# Side-chain swaps in a minibinder against an ArsR family transcriptional regulator

The target is an ArsR family transcriptional regulator: MPNDDVIQARGRALSSPVRLRILRLCLHAERTNKEIAEALELNPATALHHVRTLLGTGFLAAGTPRTGNRGAKEIPYRATGLSWKASLPEGTNMVFVETFLQEIEGLPPSDIEVVRMGLCLNEENRRILMDKLRAVFDDYALRGPDPDGTPTSLMLAHHRDRTSEKLSGDLTS

The starting minibinder is: MEEWFILSLEEFLEVAREYAREHGKEVKTLKEALEIIKEIFPDYDLYWNEEKQEVKLVKKEEQ

A model of the two together, with the target as the first chain:
């Protein structure tokens, strides 16, 4: 039954690099709208719009309001973890790739660890590989932050190798 | 929650256009942009500052 509107709203909420970056900022620490806006170099009203979109779809939760410096109420936000388990619409994958590119922009090469490999797998072995990798990611997603940990980010992209497909066939003799 | 925000006219229009794009719409007029901003920030009143060419959003006092 229904919640199609909820599913569509969730899809829209995650189809934005800026909202994905907000979720990352709030993953292991609570952040206020001001802190989010400053970190992402956004106008605070723009940040609030995005925060409200994420609140309304369940990807963020508000913590206990507190009084900030000038007596204004200050609400800290945290990621709920829903984005890890939610079903994602087609096309969301490219938003994740775009977000990754934004996050590594300007990093020195020594801060980026890269693994690159080419594979030739039948469908069964492709599924086995991806199931193993997903199991590792799921295990770490349930892990809490180390007390002395440093924030890191990991993205995996596995895609068809269309260039090699143009040449593949039983001629691999 | 912040009591007020300041947006330049360009930032105001940019927020409205971004929201509209995500919902499959275009913003063709200032009236359309205003309606969108009211939808995004129903708990804020909008005020125009002619000298600075800025829109001020002020939190509505409520129950």
């Amino acid at each position: 039954m229904p919640n199609d509107d909820v599913i569509q709203a969730r899809g829209r909420a995650l189809s934005s690099p800026v909202r994905l970056r907000i979720l990352r900022l709030c993953l292991h620490a609570e952040r206020t709208n001001k802190e989010i806006a400053e970190a992402l170099e956004l106008n605070p009203a723009t940040a609030l719009h995005h925060v409200r979109t994420l609140l309304g779809t369940g990807f963020l939760a508000a913590g206990t309001p507190r009084t900030g410096n000038r007596g204004a109420k200050e609400i800290p936000y945290r990621a709920t973890g829903l984005s890890w388990k939610a079903s994602l619409p087609e096309g969301t994958n490219m938003v994740f790739v775009e977000t990754f590119l934004q996050e590594i922009e300007g990093l020195p090469p020594s801060d980026i660890e890269v693994v690159r490999m080419g594979l030739c797998l039948n469908e069964e072995n492709r599924r086995i590989l991806m199931d193993k990798l997903r199991a590792v990611f799921d295990d770490y997603a349930l892990r809490g932050p180390d007390p002395d940990g440093t924030p890191t980010s990991l993205m995996l992209a596995h895609h068809r190798d269309r260039t090699s497909e143009k040449l593949s066939g039983d001629l691999t003799s | 929650m912040e009591e007020w925000f300041i947006l330049s006219l360009e930032e105001f229009l940019e927020v409205a256009r971004e929201y509209a794009r995500e919902h499959g719409k275009e913003v063709k007029t200032l009236k359309e942009a205003l309606e969108i901003i009211k939808e995004i920030f129903p708990d804020y009143d909008l005020y125009w500052n002619e000298e600075k060419q800025e829109v001020k959003l002020v939190k509505k006092e409520e129950q």

All structures and binding outcomes described here are computed predictions rather than measurements.

## Trial 1. E22Y/Y44I

In the starting binder, E22 forms a salt bridge with target R19, and Y44 rests against target L48. Checked in silico, E22Y/Y44I looks like a large downgrade. The variant cannot be placed reliably on the target, so its contacts are unknown. Losing the charge pair is a plausible cause, although either swap could be responsible.

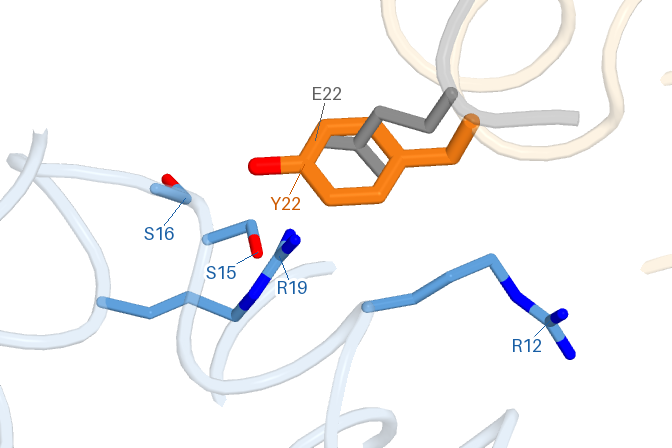
E22Y, overlaid on the earlier pose near target R12, S15, S16 and R19, with the old side chain gray, the new one orange and target residues blue. In every panel, a dashed line is a polar contact in that particular model; the text counts only contacts that most of the models share.

## Trial 2. E50D/E61A

Binder loop residues E50 and E61 have no lasting contact with the target. Predicted binding with E50D/E61A holds. Neither replacement engages the target, which may explain the tolerance, and the starting design remains the parent sequence.

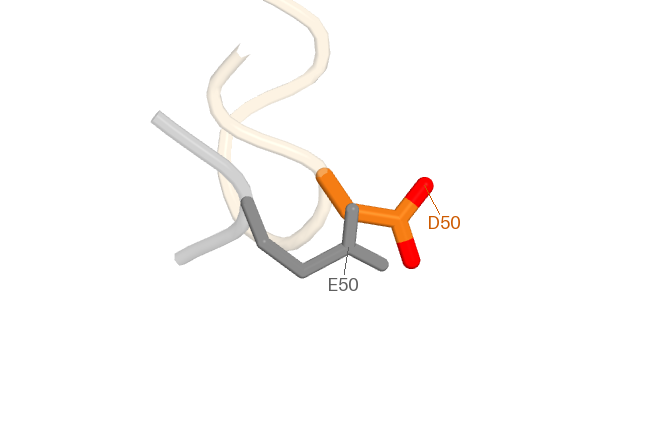
E50D, with no target residue close enough to draw.

## Trial 3. W4E/I37M

Neither W4, in the binder's first strand, nor I37, in its second helix, steadily touches the target. Variant W4E/I37M is predicted to be strongly affinity-enhancing and becomes the parent sequence. The new side chains also stay off the target, while binder V15 gains contact with target H49 and binder L7 loses target N43. These shifts do not readily explain so large a gain; an effect on the binder's own fold is possible.

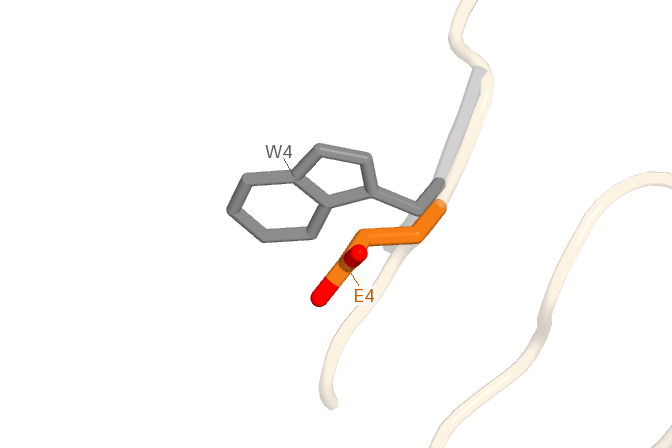
W4E, with no target residue within drawing range.

## Trial 4. L9K/V15L/D45S

V15, in the binder's first helix, lies against target T46 and H49, whereas binder L9 and D45 have no steady partner. The computed affinity of L9K/V15L/D45S is higher, and this variant becomes the parent sequence. L15 keeps the same partners, and binder L7 regains target N43. The longer leucine may fill the space beside T46 and H49 better, but its contribution is not isolated.

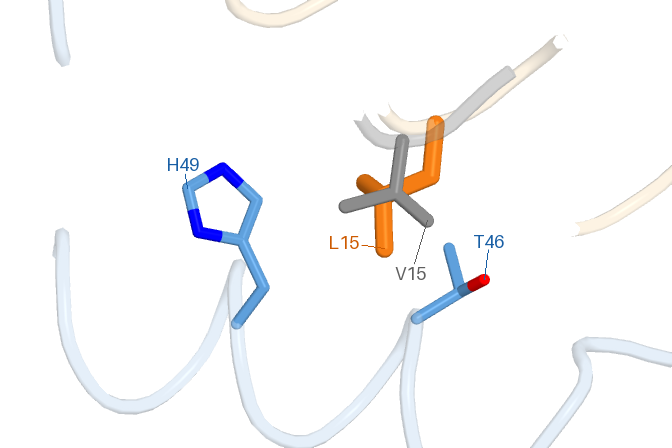
V15L beside target T46 and H49.

## Trial 5. F5L/F41M

Binder F5 covers target P44, A45 and L48, and binder F41 meets A45 and L48 from a loop. In silico, F5L/F41M looks like a major step down. L5 no longer reaches L48, M41 keeps its partners and adds target H49, and binder M1 loses its backbone hydrogen bond to target K73. This nonpolar patch may suit broad, rigid rings better than smaller or more flexible side chains.

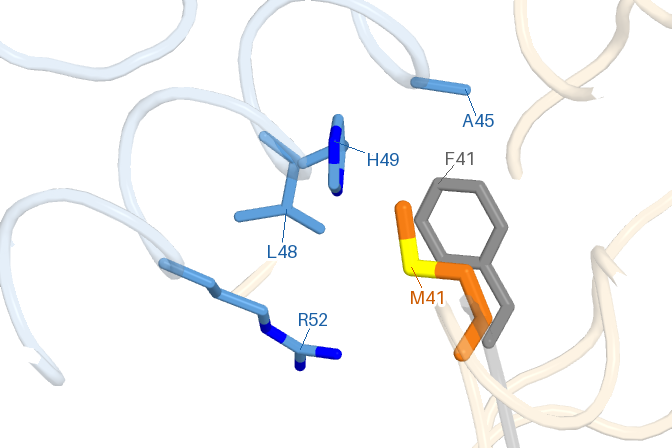
F41M with target A45, L48, H49 and R52.

## Trial 6. I6L/E11K/Y44L

Target N43 hydrogen-bonds to the backbone of binder I6 and to binder E11, while binder Y44 now only grazes target L48 and R52. Predicted binding with I6L/E11K/Y44L worsens sharply. No dependable bound arrangement emerges. Lysine cannot accept a hydrogen bond as glutamate does, which may disturb recognition of N43, though the other swaps could contribute.

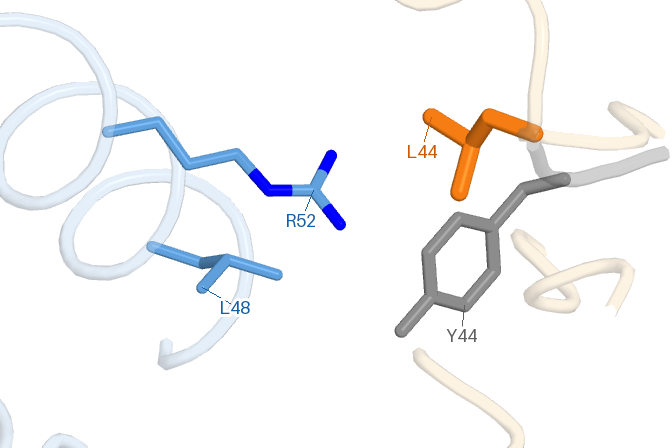
Y44L, superimposed on the earlier pose beside target L48 and R52.

## Trial 7. I6S/E11L/E22D

Binder I6 and E11 both bond to target N43, and binder E22 pairs with target R19. The prediction classes I6S/E11L/E22D as strongly affinity-lowering. The complex is too uncertain to read contacts from. Leucine's side chain cannot hydrogen-bond, aspartate shortens the acid's reach, and serine may support the strand less well, so several causes are plausible.

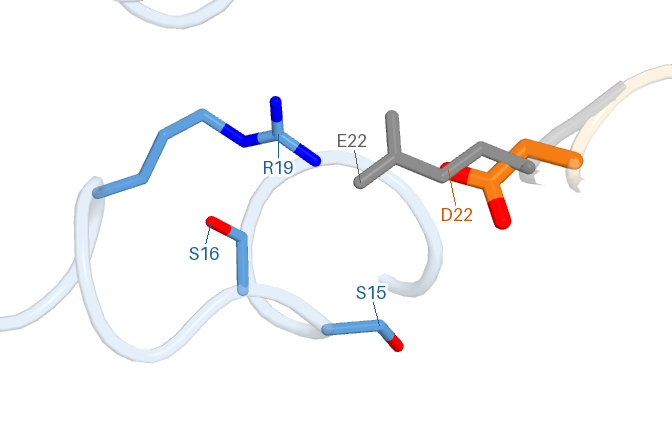
E22D, overlaid on the earlier pose near target S15, S16 and R19.

## Trial 8. F5L/L7M/D43Y

Binder F5 sits on target P44, A45 and L48, binder L7 touches target N43 and A45, and binder D43 forms a salt bridge with target R52. Modelled affinity for F5L/L7M/D43Y is far lower than for the parent sequence.

L5 again misses L48, M7 retains only A45, and Y43 leans on R52 without a complementary charge. Binder M1 and F41 lose target K73 and L48, respectively, and binder K59 no longer lies near the like-charged R52. Thinner packing and the missing salt bridge probably outweigh any relief from that repulsion.

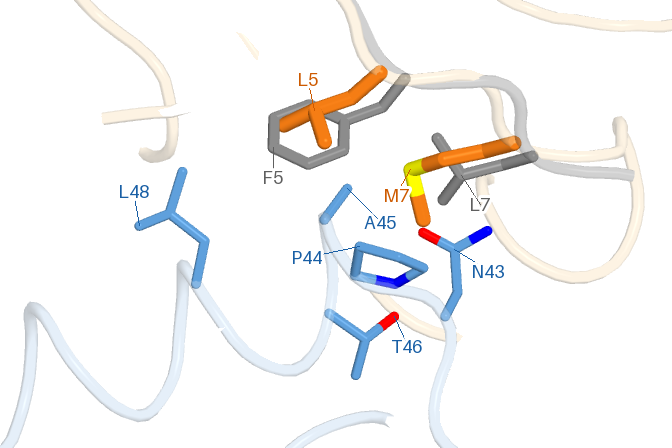
F5L and L7M with target N43, P44, A45, T46 and L48.

## Trial 9. L7V/E11F

Binder L7 and E11 both lie against target N43, with L7 also touching target A45 and E11 supplying a hydrogen bond. Assessed computationally, L7V/E11F looks like a severe downgrade. No binding mode can be assigned with confidence. A bulky nonpolar ring seems a poor partner for the asparagine amide, and valine may be too short to replace leucine.

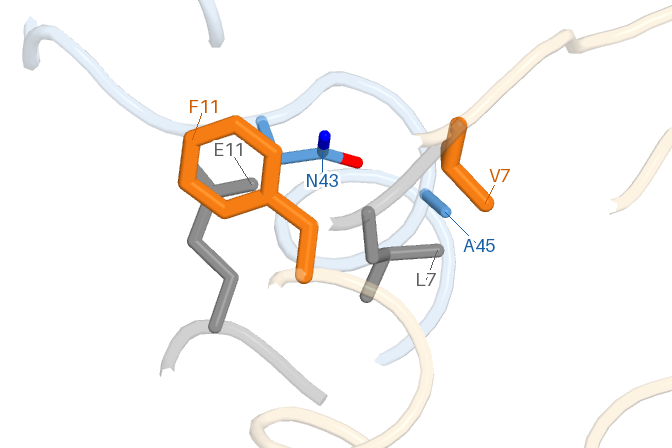
L7V and E11F beside target N43 and A45.

## Trial 10. S8T/E11Q/H23N

In the binder, S8 has no steady target contact, E11 bonds to target N43, and H23 just brushes target R12. Computed binding with S8T/E11Q/H23N holds, and the parent sequence is retained.

Q11 preserves both the hydrogen bond and the packing at N43, suggesting that length and polarity matter more here than charge. T8 and N23 make no lasting contact. The bond between binder M1 and target K73 disappears, so it may be dispensable.

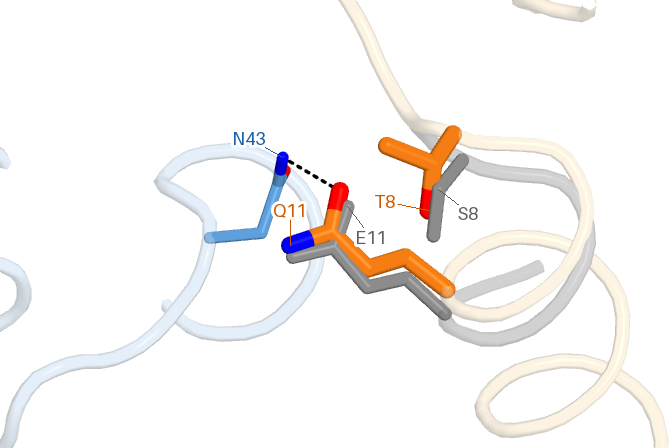
E11Q and S8T with target N43.

## Trial 11. E22P/I40V

Binder E22 reaches target R19 from the first helix, and binder I40 contacts target H49 from the second. Variant E22P/I40V is predicted to be strongly affinity-lowering. V40 still meets H49, but P22 only skims target R12. Binder E11 and F41 also stop packing against target N43 and L48, respectively. Proline removes the salt bridge and may distort the helix, which could account for these distant changes.

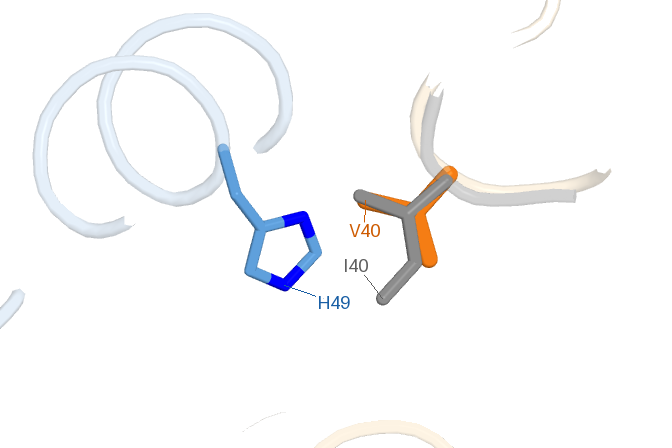
I40V beside target H49.

## Trial 12. L7F/E11S/E22D

Binder L7 contacts target N43 and A45, binder E11 bonds to N43, and binder E22 pairs with target R19. The expected affinity of L7F/E11S/E22D is lower than that of the parent sequence. F7 keeps the leucine's partners, but S11 scarcely reaches N43, D22 only grazes target R12 and R19, and binder F41 loses target L48. The shorter polar side chains appear unable to sustain the hydrogen bond and salt bridge in this variant.

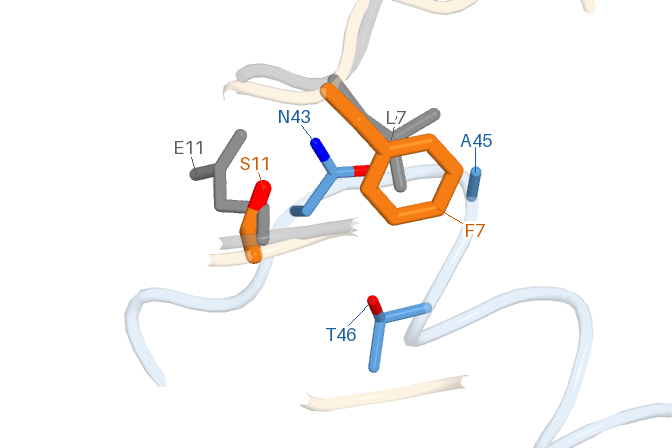
L7F and E11S with target N43, A45 and T46.

## Trial 13. Y19M/F41I

Binder Y19 rests on target H49, and binder F41 on target A45 and L48. Checked in silico, Y19M/F41I looks like a much poorer binder. Its position on the target is unresolved. Both swaps remove an aromatic ring facing the same target helix, so the loss of broad packing surfaces is a reasonable inference.

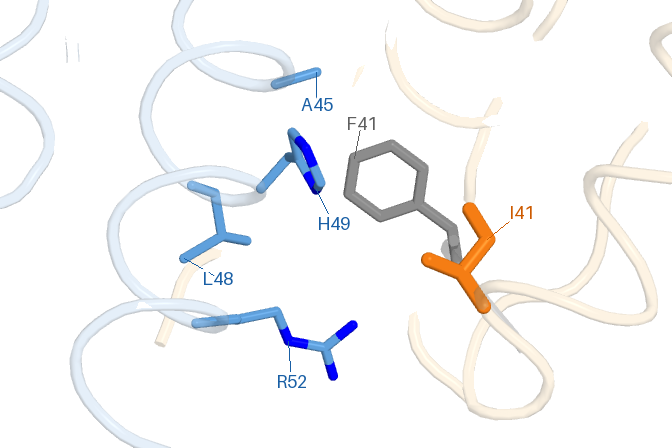
F41I with target A45, L48, H49 and R52.

## Trial 14. L7P/E22V/K59E

Binder L7 lies on target N43 and A45, E22 pairs with target R19, and binder K59 sits near the similarly positive target R52. Modelled binding with L7P/E22V/K59E worsens greatly. Without a trustworthy complex, any benefit of reversing the charge at position 59 cannot be judged. Proline may deform the strand beside N43, and valine cannot form a salt bridge.

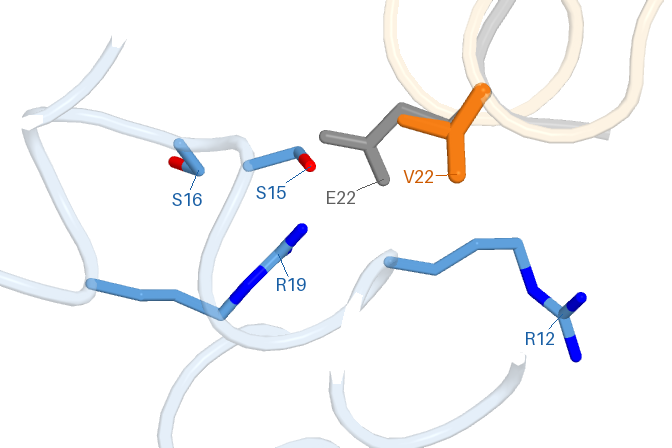
E22V, superimposed on the earlier pose near target R12, S15, S16 and R19.

## Trial 15. Y19F/E22D/D43Q

Binder Y19 contacts target H49, while binder E22 and D43 pair with target R19 and R52, respectively. The prediction marks Y19F/E22D/D43Q as strongly affinity-lowering.

F19 keeps H49, D22 maintains the salt bridge this time, and Q43 hydrogen-bonds to R52. Binder E18 gains a hydrogen bond to target H50, and binder K59 is no longer close to R52. Losing the charge at binder position 43 may matter, but the contacts do not explain the size of the drop.

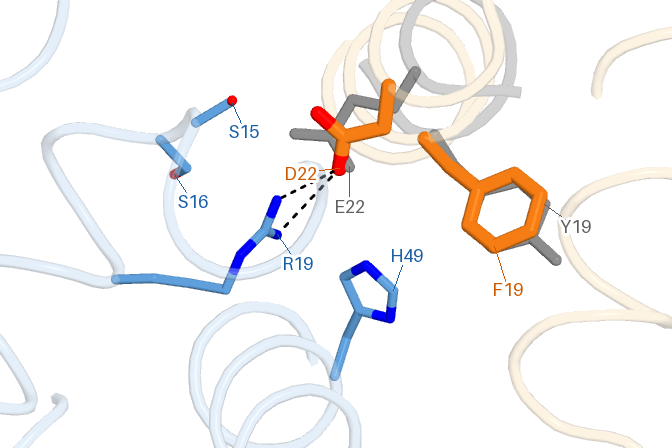
E22D and Y19F with target S15, S16, R19 and H49.

## Trial 16. R17N/K25L/S45D

Binder R17, K25 and S45 make no persistent contact with the target. Predicted affinity for R17N/K25L/S45D is similar to that of the parent sequence, which is kept. The replacements likewise stay clear of the target, probably explaining the tolerance. Binder F41 loses target L48 here too, so that loss need not be costly by itself.

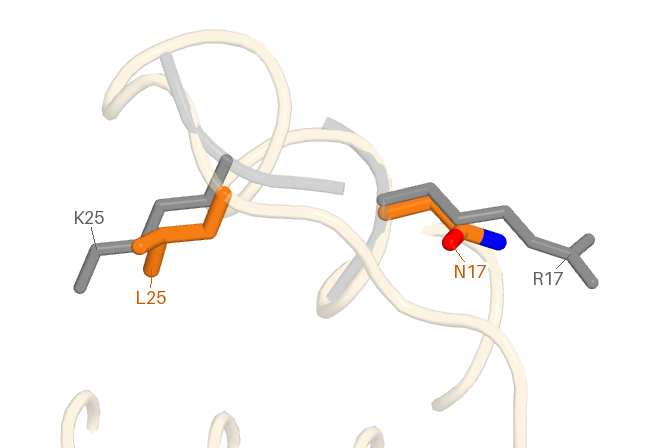
R17N and K25L, with no target residue near enough to show.

## Trial 17. E11L/F41L/Y44F

Binder E11 bonds to target N43, F41 covers target A45 and L48, and binder Y44 lightly touches target L48 and R52. In silico, E11L/F41L/Y44F looks like a large downgrade. No reliable placement is found. Removing the polar group at position 11 and the ring at position 41 may both contribute, as earlier variants suggest.

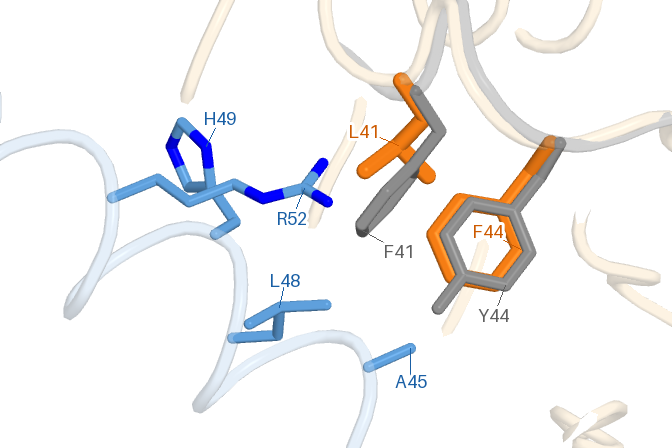
F41L and Y44F, overlaid on the earlier pose beside target A45, L48, H49 and R52.

## The resulting design and the target's preferences

The best design overall is that of trial 4, carrying W4E/L9K/V15L/I37M/D45S: MEEEFILSKEEFLELAREYAREHGKEVKTLKEALEIMKEIFPDYSLYWNEEKQEVKLVKKEEQ

It is predicted to bind far better than the starting design. Its confidently modelled interface also includes a hydrogen bond from binder E2 to target N33.

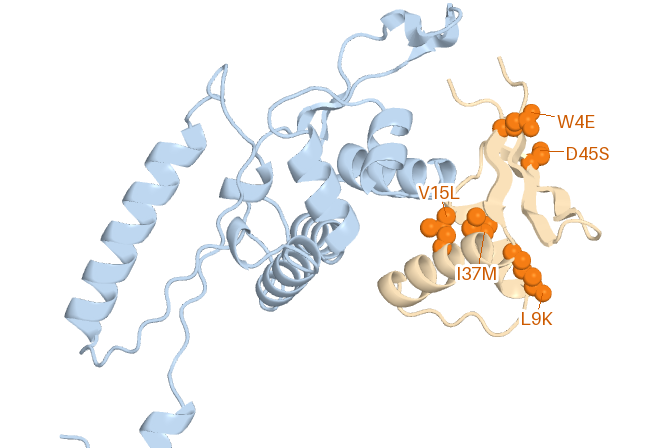
The final complex, with the target pale blue, the binder pale orange and side chains that differ from the start as orange spheres.

The predictions favor a binder that covers target P44, A45, T46, L48 and H49 with large hydrophobic side chains. These are phenylalanine at binder positions 5 and 41, leucine at 7 and 15, tyrosine at 19 and isoleucine at 40. Beside this patch, target N43 is held by the backbone of binder I6 and by a long hydrogen-bonding side chain at position 11, either glutamate or glutamine. Target R19 and R52 are best matched by the binder acids E22 and D43.

The predictions disfavor variants that replace the interface rings with aliphatic side chains, neutralize those acids, put proline at binder position 7 or 22, or make position 11 short, nonpolar or positive. Because the swaps come in groups, each single-position preference remains an inference. The predicted gains come from keeping the aromatic and polar anchors intact while changing residues outside the interface and, possibly, from modestly enlarging the side chain at position 15.